# Reading an antibody interface with glycine cleavage system H protein

The target is the lipoyl-binding domain of glycine cleavage system H protein from Porphyromonas gingivalis: VVFIGITDYAQGELGEIVYVDVTTEGETLEADEVFGSIEAVKTVSDLMMPIAGEVLEVNPDLEEQPELVNSDPYGAGWIIKVK

The starting binder is an antibody Fv: VH: EVQLVESGGGLVQPGGSLRLSCAASGFTLSKYNLNWVRQAPGKGLEWVGEIRNYRRDGTTHYAESVKGRFTISRDDSKNSLYLQMNSLKTEDTAVYYCARLKITIYSGGSFARYFDPWGQGTTVTVSS VL: DIVMTQTPLSLSVTPGQPASISCKSSQSLVSSNGFTFLNWVLQKPGQSPQRLIYEVSNRFSGVPDRFSGSGSGTDFTLKISRVEAEDVGVYYCMQALDLYTFGQGTKLEIK

Folding the sequences together gives this model.
Amino acid sequence: VVFIGITDYAQGELGEIVYVDVTTEGETLEADEVFGSIEAVKTVSDLMMPIAGEVLEVNPDLEEQPELVNSDPYGAGWIIKVK
Amino acid sequence: EVQLVESGGGLVQPGGSLRLSCAASGFTLSKYNLNWVRQAPGKGLEWVGEIRNYRRDGTTHYAESVKGRFTISRDDSKNSLYLQMNSLKTEDTAVYYCARLKITIYSGGSFARYFDPWGQGTTVTVSS
Amino acid sequence: DIVMTQTPLSLSVTPGQPASISCKSSQSLVSSNGFTFLNWVLQKPGQSPQRLIYEVSNRFSGVPDRFSGSGSGTDFTLKISRVEAEDVGVYYCMQALDLYTFGQGTKLEIK
Repeated sequence: VVFIGITDYAQGELGEIVYVDVTTEGETLEADEVFGSIEAVKTVSDLMMPIAGEVLEVNPDLEEQPELVNSDPYGAGWIIKVK
Repeated sequence: EVQLVESGGGLVQPGGSLRLSCAASGFTLSKYNLNWVRQAPGKGLEWVGEIRNYRRDGTTHYAESVKGRFTISRDDSKNSLYLQMNSLKTEDTAVYYCARLKITIYSGGSFARYFDPWGQGTTVTVSS
Repeated sequence: DIVMTQTPLSLSVTPGQPASISCKSSQSLVSSNGFTFLNWVLQKPGQSPQRLIYEVSNRFSGVPDRFSGSGSGTDFTLKISRVEAEDVGVYYCMQALDLYTFGQGTKLEIK
């Protein structure tokens, strides 16, 4: 089981994140397949699977606090859990 | 399924005006930065201008060669992008493409910033 | 404005032989967050442009591994290890750091 998020560098390039959209919970996806998207003030970005796997869980905190991806990208700002 | 389709090209005399349209399907146009890119016959690609997403207040930017003559706008209710071209010159003769700026983040650390999709293009000919 | 300069502007290659295209920018394409916004775009005869390589060296899905990109800062190279007939077209480098600028294009032909 691994936790997937974006790097501190990527969140910096995106700017303020206002919405994280993941509708793939429970699905098995291939590497380089889109698992969700991030809506930032500057732009909208696709998020790609780094490895093949099942999306076990989407971080529930991101619905109310998407800015966790900006402030704690390696901790509380994780996006999906994958096996 | 994500698609851009240009229309409105044609023959126009120097000094004239023409309005190009770009219809988007499969995505909400106003959430993305949109661009016009043109290609004169036998020449390379030339960026024309952009309109930024709605959170950036639809701010526009233009290449120097068209500044003051071309205006980019969008109509969110029609999910469409427009290029209003005024004071046309023969050097504006080109195929005009619309293109969406897309961002893709790979967990391996790559940050892709690129045009996708491109439309099929619409031809503008400025000639007496 | 960031100016992009490609060399050569035209290239005629025997099938199976390598091809190399140089692209130089008038200023660094590295963002404050460390990403290098240099792309390669291919326009096949009679078609709209299509994506090829992002962030200097990364192939988009579906792009053959005979295509490779390299470079840093202001100097970039696209290589095709063994040119095939389907590779004909015009190759553009494109910067996406400060608005967008294309190189002049390099027309690849089979001889």

The site on the target spans a helical patch from Tyr9 to Leu14 and a stretch of strand and loop from Glu39 to Pro50. The light chain meets the helix, heavy CDR-H1 and CDR-H2 gather around Glu39 to Val44, and CDR-H3 pairs with the backbone at Asp46 and Met48.

Binder residues are marked heavy or light, and all others belong to the target. Numbering is sequential along each chain. Every structure and outcome here is computed, not measured.

## Glutamate in place of heavy Arg56

Q: Heavy Arg56, in CDR-H2, rests against target Val41 and Lys42. What happens with glutamate in its place?

A: The edit is predicted to strengthen binding, and this variant becomes the working design. Glutamate touches the same residues, so contacts alone don't explain the gain. It may help to remove a positive charge beside Lys42.

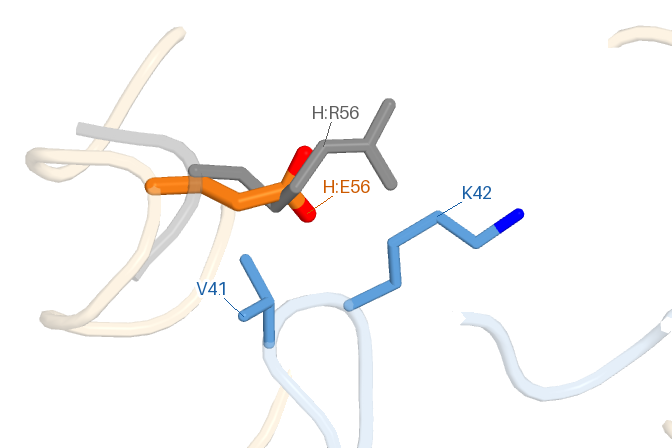
Glutamate in place of heavy Arg56 near Val41 and Lys42, with the old side chain gray, the new one orange and target residues blue. Each close-up shows one of several predicted models, with close polar atoms joined by dashes; some don't hold up in repeat predictions, and the text doesn't count them.

## Histidine in place of heavy Arg55

Q: Next door, heavy Arg55 lies against Val18 and Val41 and forms a salt bridge with Glu39. How does histidine compare?

A: Predicted binding weakens, so arginine stays. Histidine still touches both valines and hydrogen-bonds to Glu39, but the salt bridge is gone. A shorter, mostly neutral side chain is probably a poorer partner for that carboxylate.

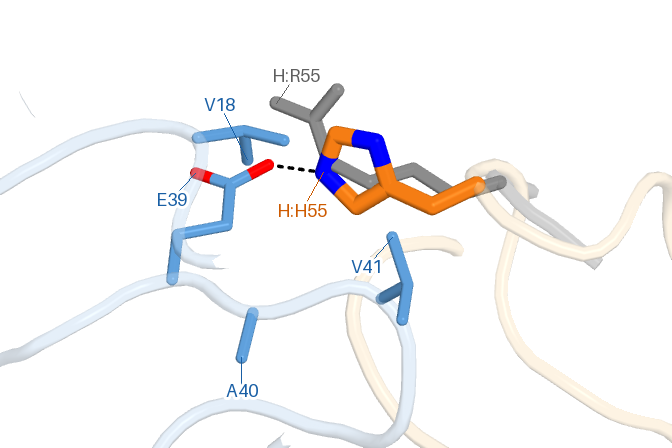
Histidine in place of heavy Arg55, with target Val18, Glu39, Ala40 and Val41.

## Isoleucine in place of heavy Phe111

Q: Heavy Phe111, in CDR-H3, covers Ala10, Glu13 and Leu14 on the helix. What does isoleucine do here?

A: It is predicted to weaken binding and is dropped. Isoleucine reaches only Glu13, which suggests that a hydrophobic side chain here also needs the size and shape to meet Ala10 and Leu14.

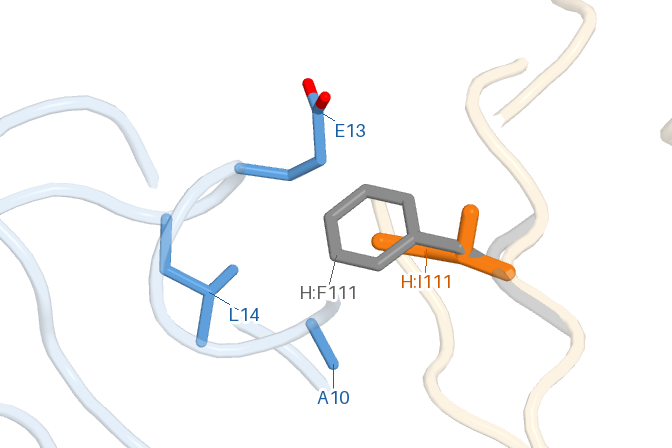
Isoleucine in place of heavy Phe111, with target Ala10, Glu13 and Leu14.

## Serine in place of heavy Ile105

Q: Heavy Ile105, in CDR-H3, nestles among Ile6, Ala10, Leu14, Ser45 and Leu47 while its backbone pairs with Asp46 and Met48. How does serine fare?

A: This variant is predicted to weaken binding, and isoleucine remains. Serine keeps the backbone pairing and hydrogen-bonds to Ser45, but the packing disappears, as does a hydrogen bond from heavy Asn53 to the Val41 backbone. Polar bonds apparently cannot repay the cost of vacating a hydrophobic pocket.

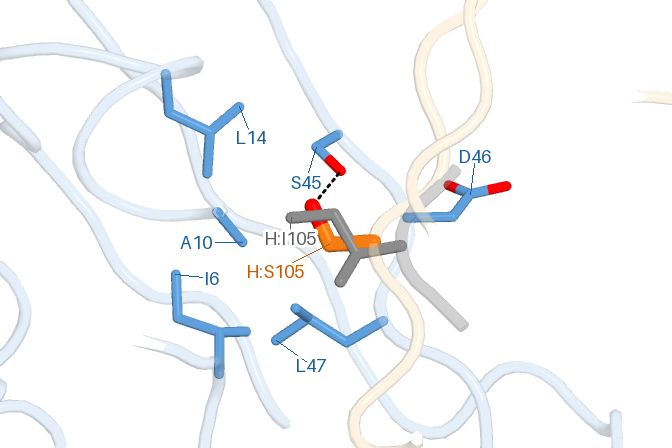
Serine in place of heavy Ile105, with target Ile6, Ala10, Leu14, Ser45, Asp46 and Leu47.

## Serine in place of heavy Phe111

Q: What if serine replaces the heavy Phe111 ring that sits on Ala10, Glu13 and Leu14?

A: Binding is predicted to weaken greatly, so the edit is set aside. Serine only grazes Glu13. Neighboring contacts shift: gains include a salt bridge from heavy Arg113 to Glu13, but heavy Ile103 loses its Ser45 packing and Asp46 backbone bond, and heavy Thr104 leaves Met48. The ring may brace CDR-H3 as well as cover the helix.

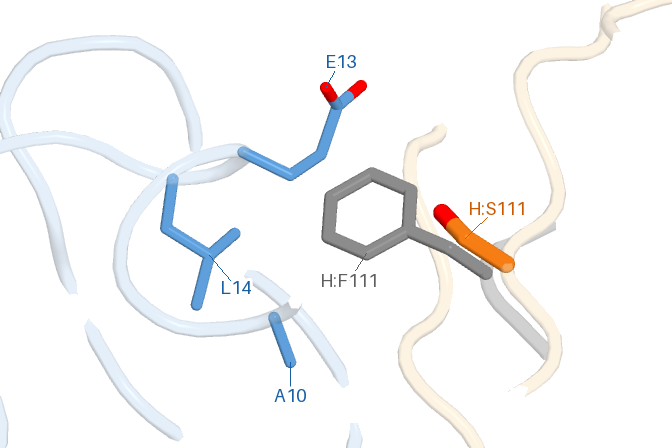
Serine in place of heavy Phe111, with target Ala10, Glu13 and Leu14.

## Tryptophan in place of heavy Tyr54

Q: In the working design, heavy Tyr54 of CDR-H2 just brushes Glu39. What comes of tryptophan here?

A: Predicted binding is about the same, and tyrosine is kept. Tryptophan makes no lasting contact with the target, so neither ring seems to contribute much.

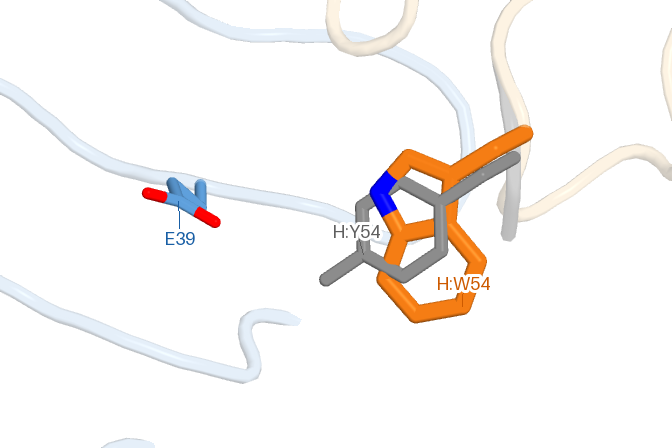
Tryptophan in place of heavy Tyr54, with target Glu39.

## Isoleucine in place of light Phe35

Q: Light Phe35, in CDR-L1, leans on Tyr9, Ala10 and Glu13. What is the effect of isoleucine?

A: The edit is predicted to weaken binding and is not kept. Isoleucine holds Tyr9 and Glu13 but misses Ala10, while heavy Arg113 gains a salt bridge to Glu13. The broad ring's coverage of the helix is probably worth more than that charge pair.

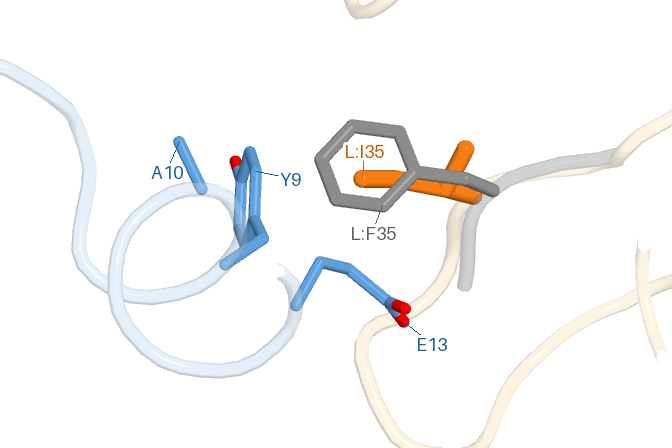
Isoleucine in place of light Phe35, with target Tyr9, Ala10 and Glu13.

## Tyrosine in place of heavy Lys31

Q: Heavy Lys31, in CDR-H1, touches Val44 and Glu39, forming a salt bridge with the latter. How does tyrosine perform?

A: Tyrosine is predicted to weaken binding, so lysine stays. The ring touches both residues but offers no salt bridge, and heavy Asn53 loses its bond to the Val41 backbone. As at heavy position 55, Glu39 appears to prefer a positive partner.

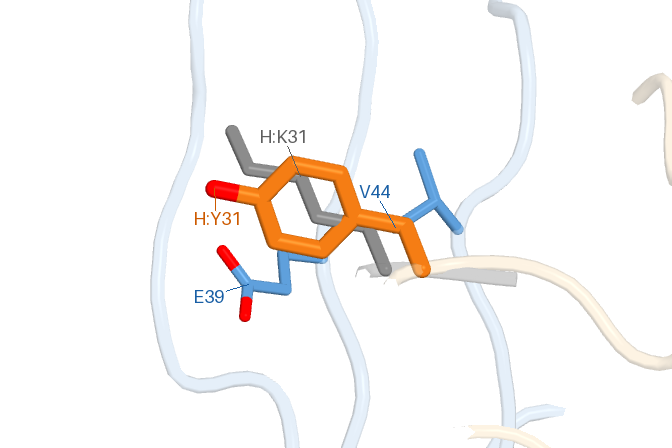
Tyrosine in place of heavy Lys31, with target Glu39 and Val44.

## Phenylalanine in place of heavy Lys102

Q: Heavy Lys102, in CDR-H3, forms a salt bridge with Asp46. What happens when phenylalanine takes over?

A: Modelled binding weakens, leaving the working design unchanged. The ring lies against Asp46, and heavy Ile103 picks up Leu14. That packing likely fails to make up for putting a nonpolar group where the aspartate had a countercharge.

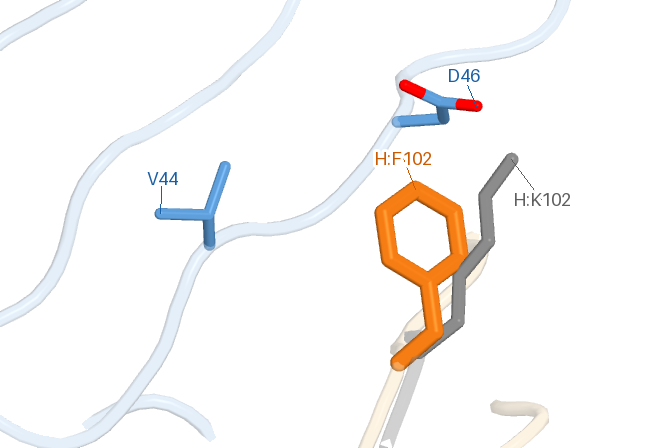
Phenylalanine in place of heavy Lys102, with target Val44 and Asp46.

## Valine in place of heavy Ile103

Q: Heavy Ile103, in CDR-H3, contacts Thr43 and Ser45 and pairs backbone to backbone with Asp46. How does valine, one carbon smaller, compare?

A: Valine is predicted to strengthen binding and joins the working design. The contacts are unchanged and offer no explanation. Perhaps the smaller branched side chain fits more easily against the strand.

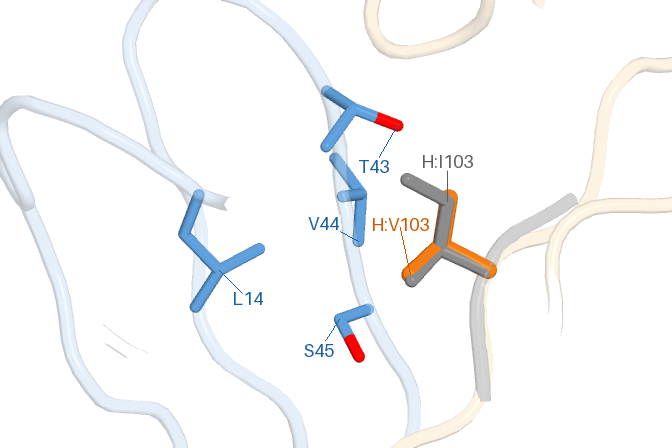
Valine in place of heavy Ile103, with target Leu14, Thr43, Val44 and Ser45.

## Isoleucine in place of heavy Ser107

Q: Farther along CDR-H3, heavy Ser107 touches Pro50. What does isoleucine do in its place?

A: This edit is predicted to strengthen binding and is carried forward. Isoleucine keeps Pro50, reaches Ile4, Gly5, Ile6 and target Phe35, and pairs with the Met48 backbone. Heavy Val103 adds a backbone hydrogen bond to Ser45, and heavy Tyr106 meets Asp32. Covering a hydrophobic patch while extending the strand pairing probably accounts for the gain.

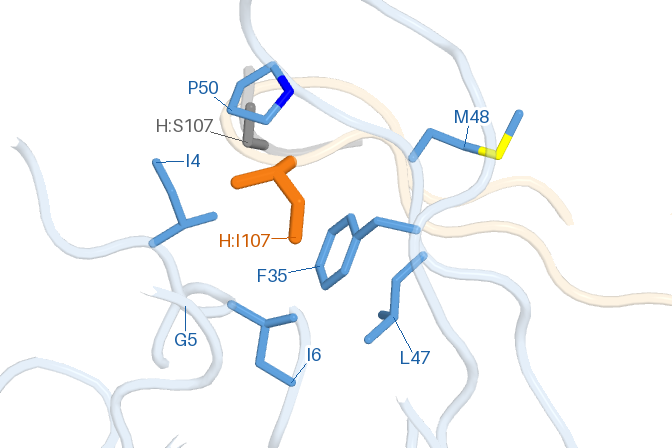
Isoleucine in place of heavy Ser107, with target Ile4, Gly5, Ile6, Phe35, Leu47, Met48 and Pro50.

## Glycine in place of heavy Glu56

Q: Heavy Glu56, in CDR-H2, now sits against Val41 and Lys42. What follows from glycine here?

A: Binding is predicted to weaken, so glutamate remains. Glycine scarcely reaches Val41. Heavy Lys31 also stops packing against Glu39, heavy Tyr32 leaves Val44, and heavy Asn53 loses its Val41 backbone bond. A missing side chain and a looser backbone may unsettle both neighboring loops.

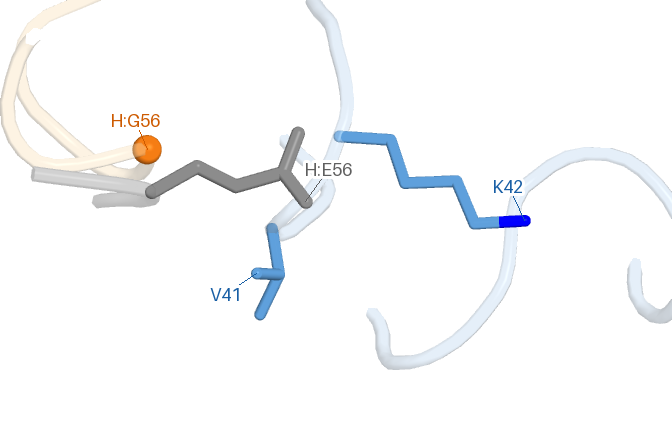
Glycine in place of heavy Glu56, with target Val41 and Lys42.

## Asparagine in place of light Ser31

Q: Light Ser31, in CDR-L1, hydrogen-bonds to Glu13. How does asparagine fare?

A: It is predicted to weaken binding, and serine is retained. The Glu13 bond survives, but light Asn33 loses Gly12, heavy Glu56 loses Lys42, and heavy Asn33 no longer bonds to the Lys42 backbone. The larger side chain may shift how the whole Fv sits.

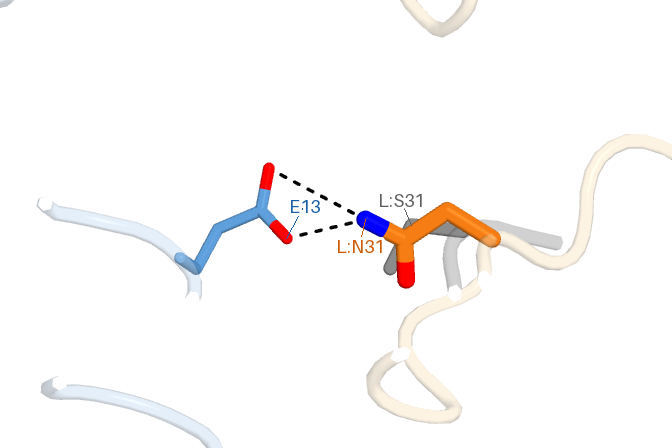
Asparagine in place of light Ser31, with target Glu13.

## Phenylalanine in place of heavy Thr104

Q: Heavy Thr104, in CDR-H3, rests on Met48. What is the effect of phenylalanine?

A: The variant is predicted to weaken binding sharply and is dropped. It cannot be placed reliably on the target, so its contacts are unknown. One possibility is that a bulky ring crowds the paired strands.

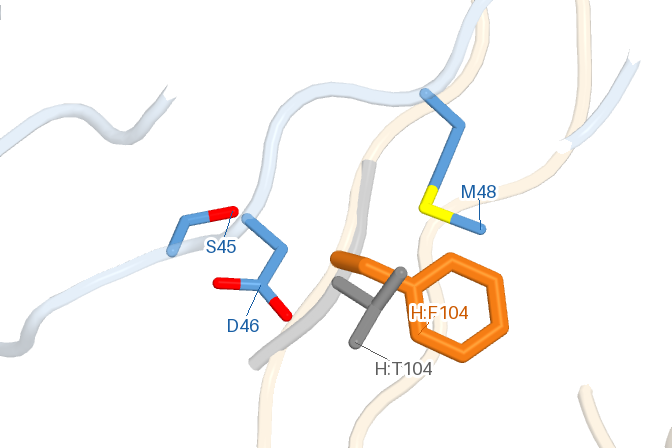
Phenylalanine in place of heavy Thr104, with target Ser45, Asp46 and Met48.

## Arginine in place of heavy Phe111

Q: Heavy Phe111 touches acidic Glu13 as well as Ala10 and Leu14. What happens with arginine in its place?

A: Predicted binding weakens by a wide margin, and phenylalanine stays. No dependable bound arrangement emerges to explain why. Together with isoleucine and serine, though, arginine suggests that this spot needs a large nonpolar face.

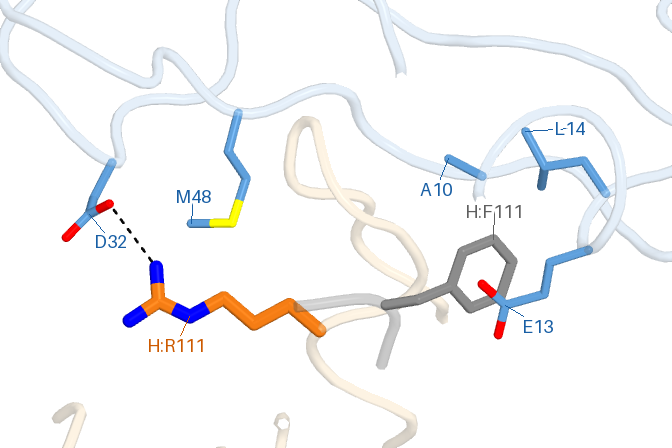
Arginine in place of heavy Phe111, with target Ala10, Glu13, Leu14, Asp32 and Met48.

## The top-ranked variant

The best design in the series is: VH: EVQLVESGGGLVQPGGSLRLSCAASGFTLSKYNLNWVRQAPGKGLEWVGEIRNYREDGTTHYAESVKGRFTISRDDSKNSLYLQMNSLKTEDTAVYYCARLKVTIYIGGSFARYFDPWGQGTTVTVSS VL: DIVMTQTPLSLSVTPGQPASISCKSSQSLVSSNGFTFLNWVLQKPGQSPQRLIYEVSNRFSGVPDRFSGSGSGTDFTLKISRVEAEDVGVYYCMQALDLYTFGQGTKLEIK

It carries glutamate in place of heavy Arg56, valine in place of heavy Ile103 and isoleucine in place of heavy Ser107. Together these edits are predicted to strengthen binding greatly over the start, and the interface is modelled with confidence.

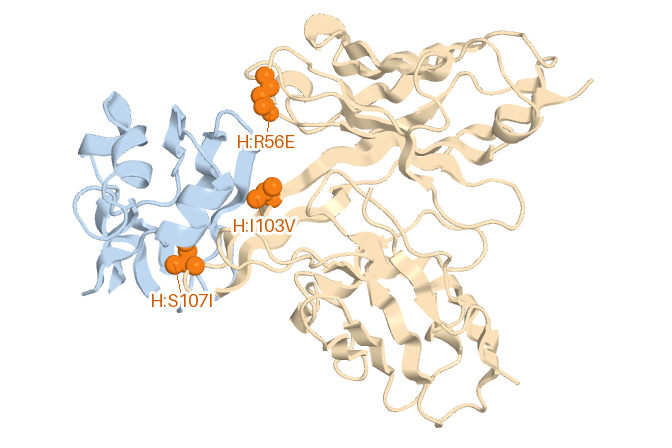
The final complex, with the target pale blue, the binder pale orange and side chains that differ from the start as orange spheres.

## What this target wants from a binder

The predictions favor a CDR-H3 that pairs with the backbone of Asp46 and Met48 and sets branched hydrophobic side chains, heavy Ile105 and Ile107, into the nonpolar surface alongside. Compact residues are preferred at heavy positions 103 and 104. Over the helix, the aromatic rings of heavy Phe111 and light Phe35 do best, with small light Ser31 bonding to Glu13.

Around that core, the predictions favor complementary charges: heavy Lys31 and Arg55 for Glu39, heavy Lys102 for Asp46, and glutamate at heavy position 56 near Lys42. Heavy position 54 tolerates either ring tried.

They argue against giving up those salt bridges, shrinking the hydrophobic anchors, putting glycine at heavy position 56 or enlarging light Ser31. The heaviest predicted penalties come from a bulky ring at heavy position 104 and a polar or charged residue at heavy position 111.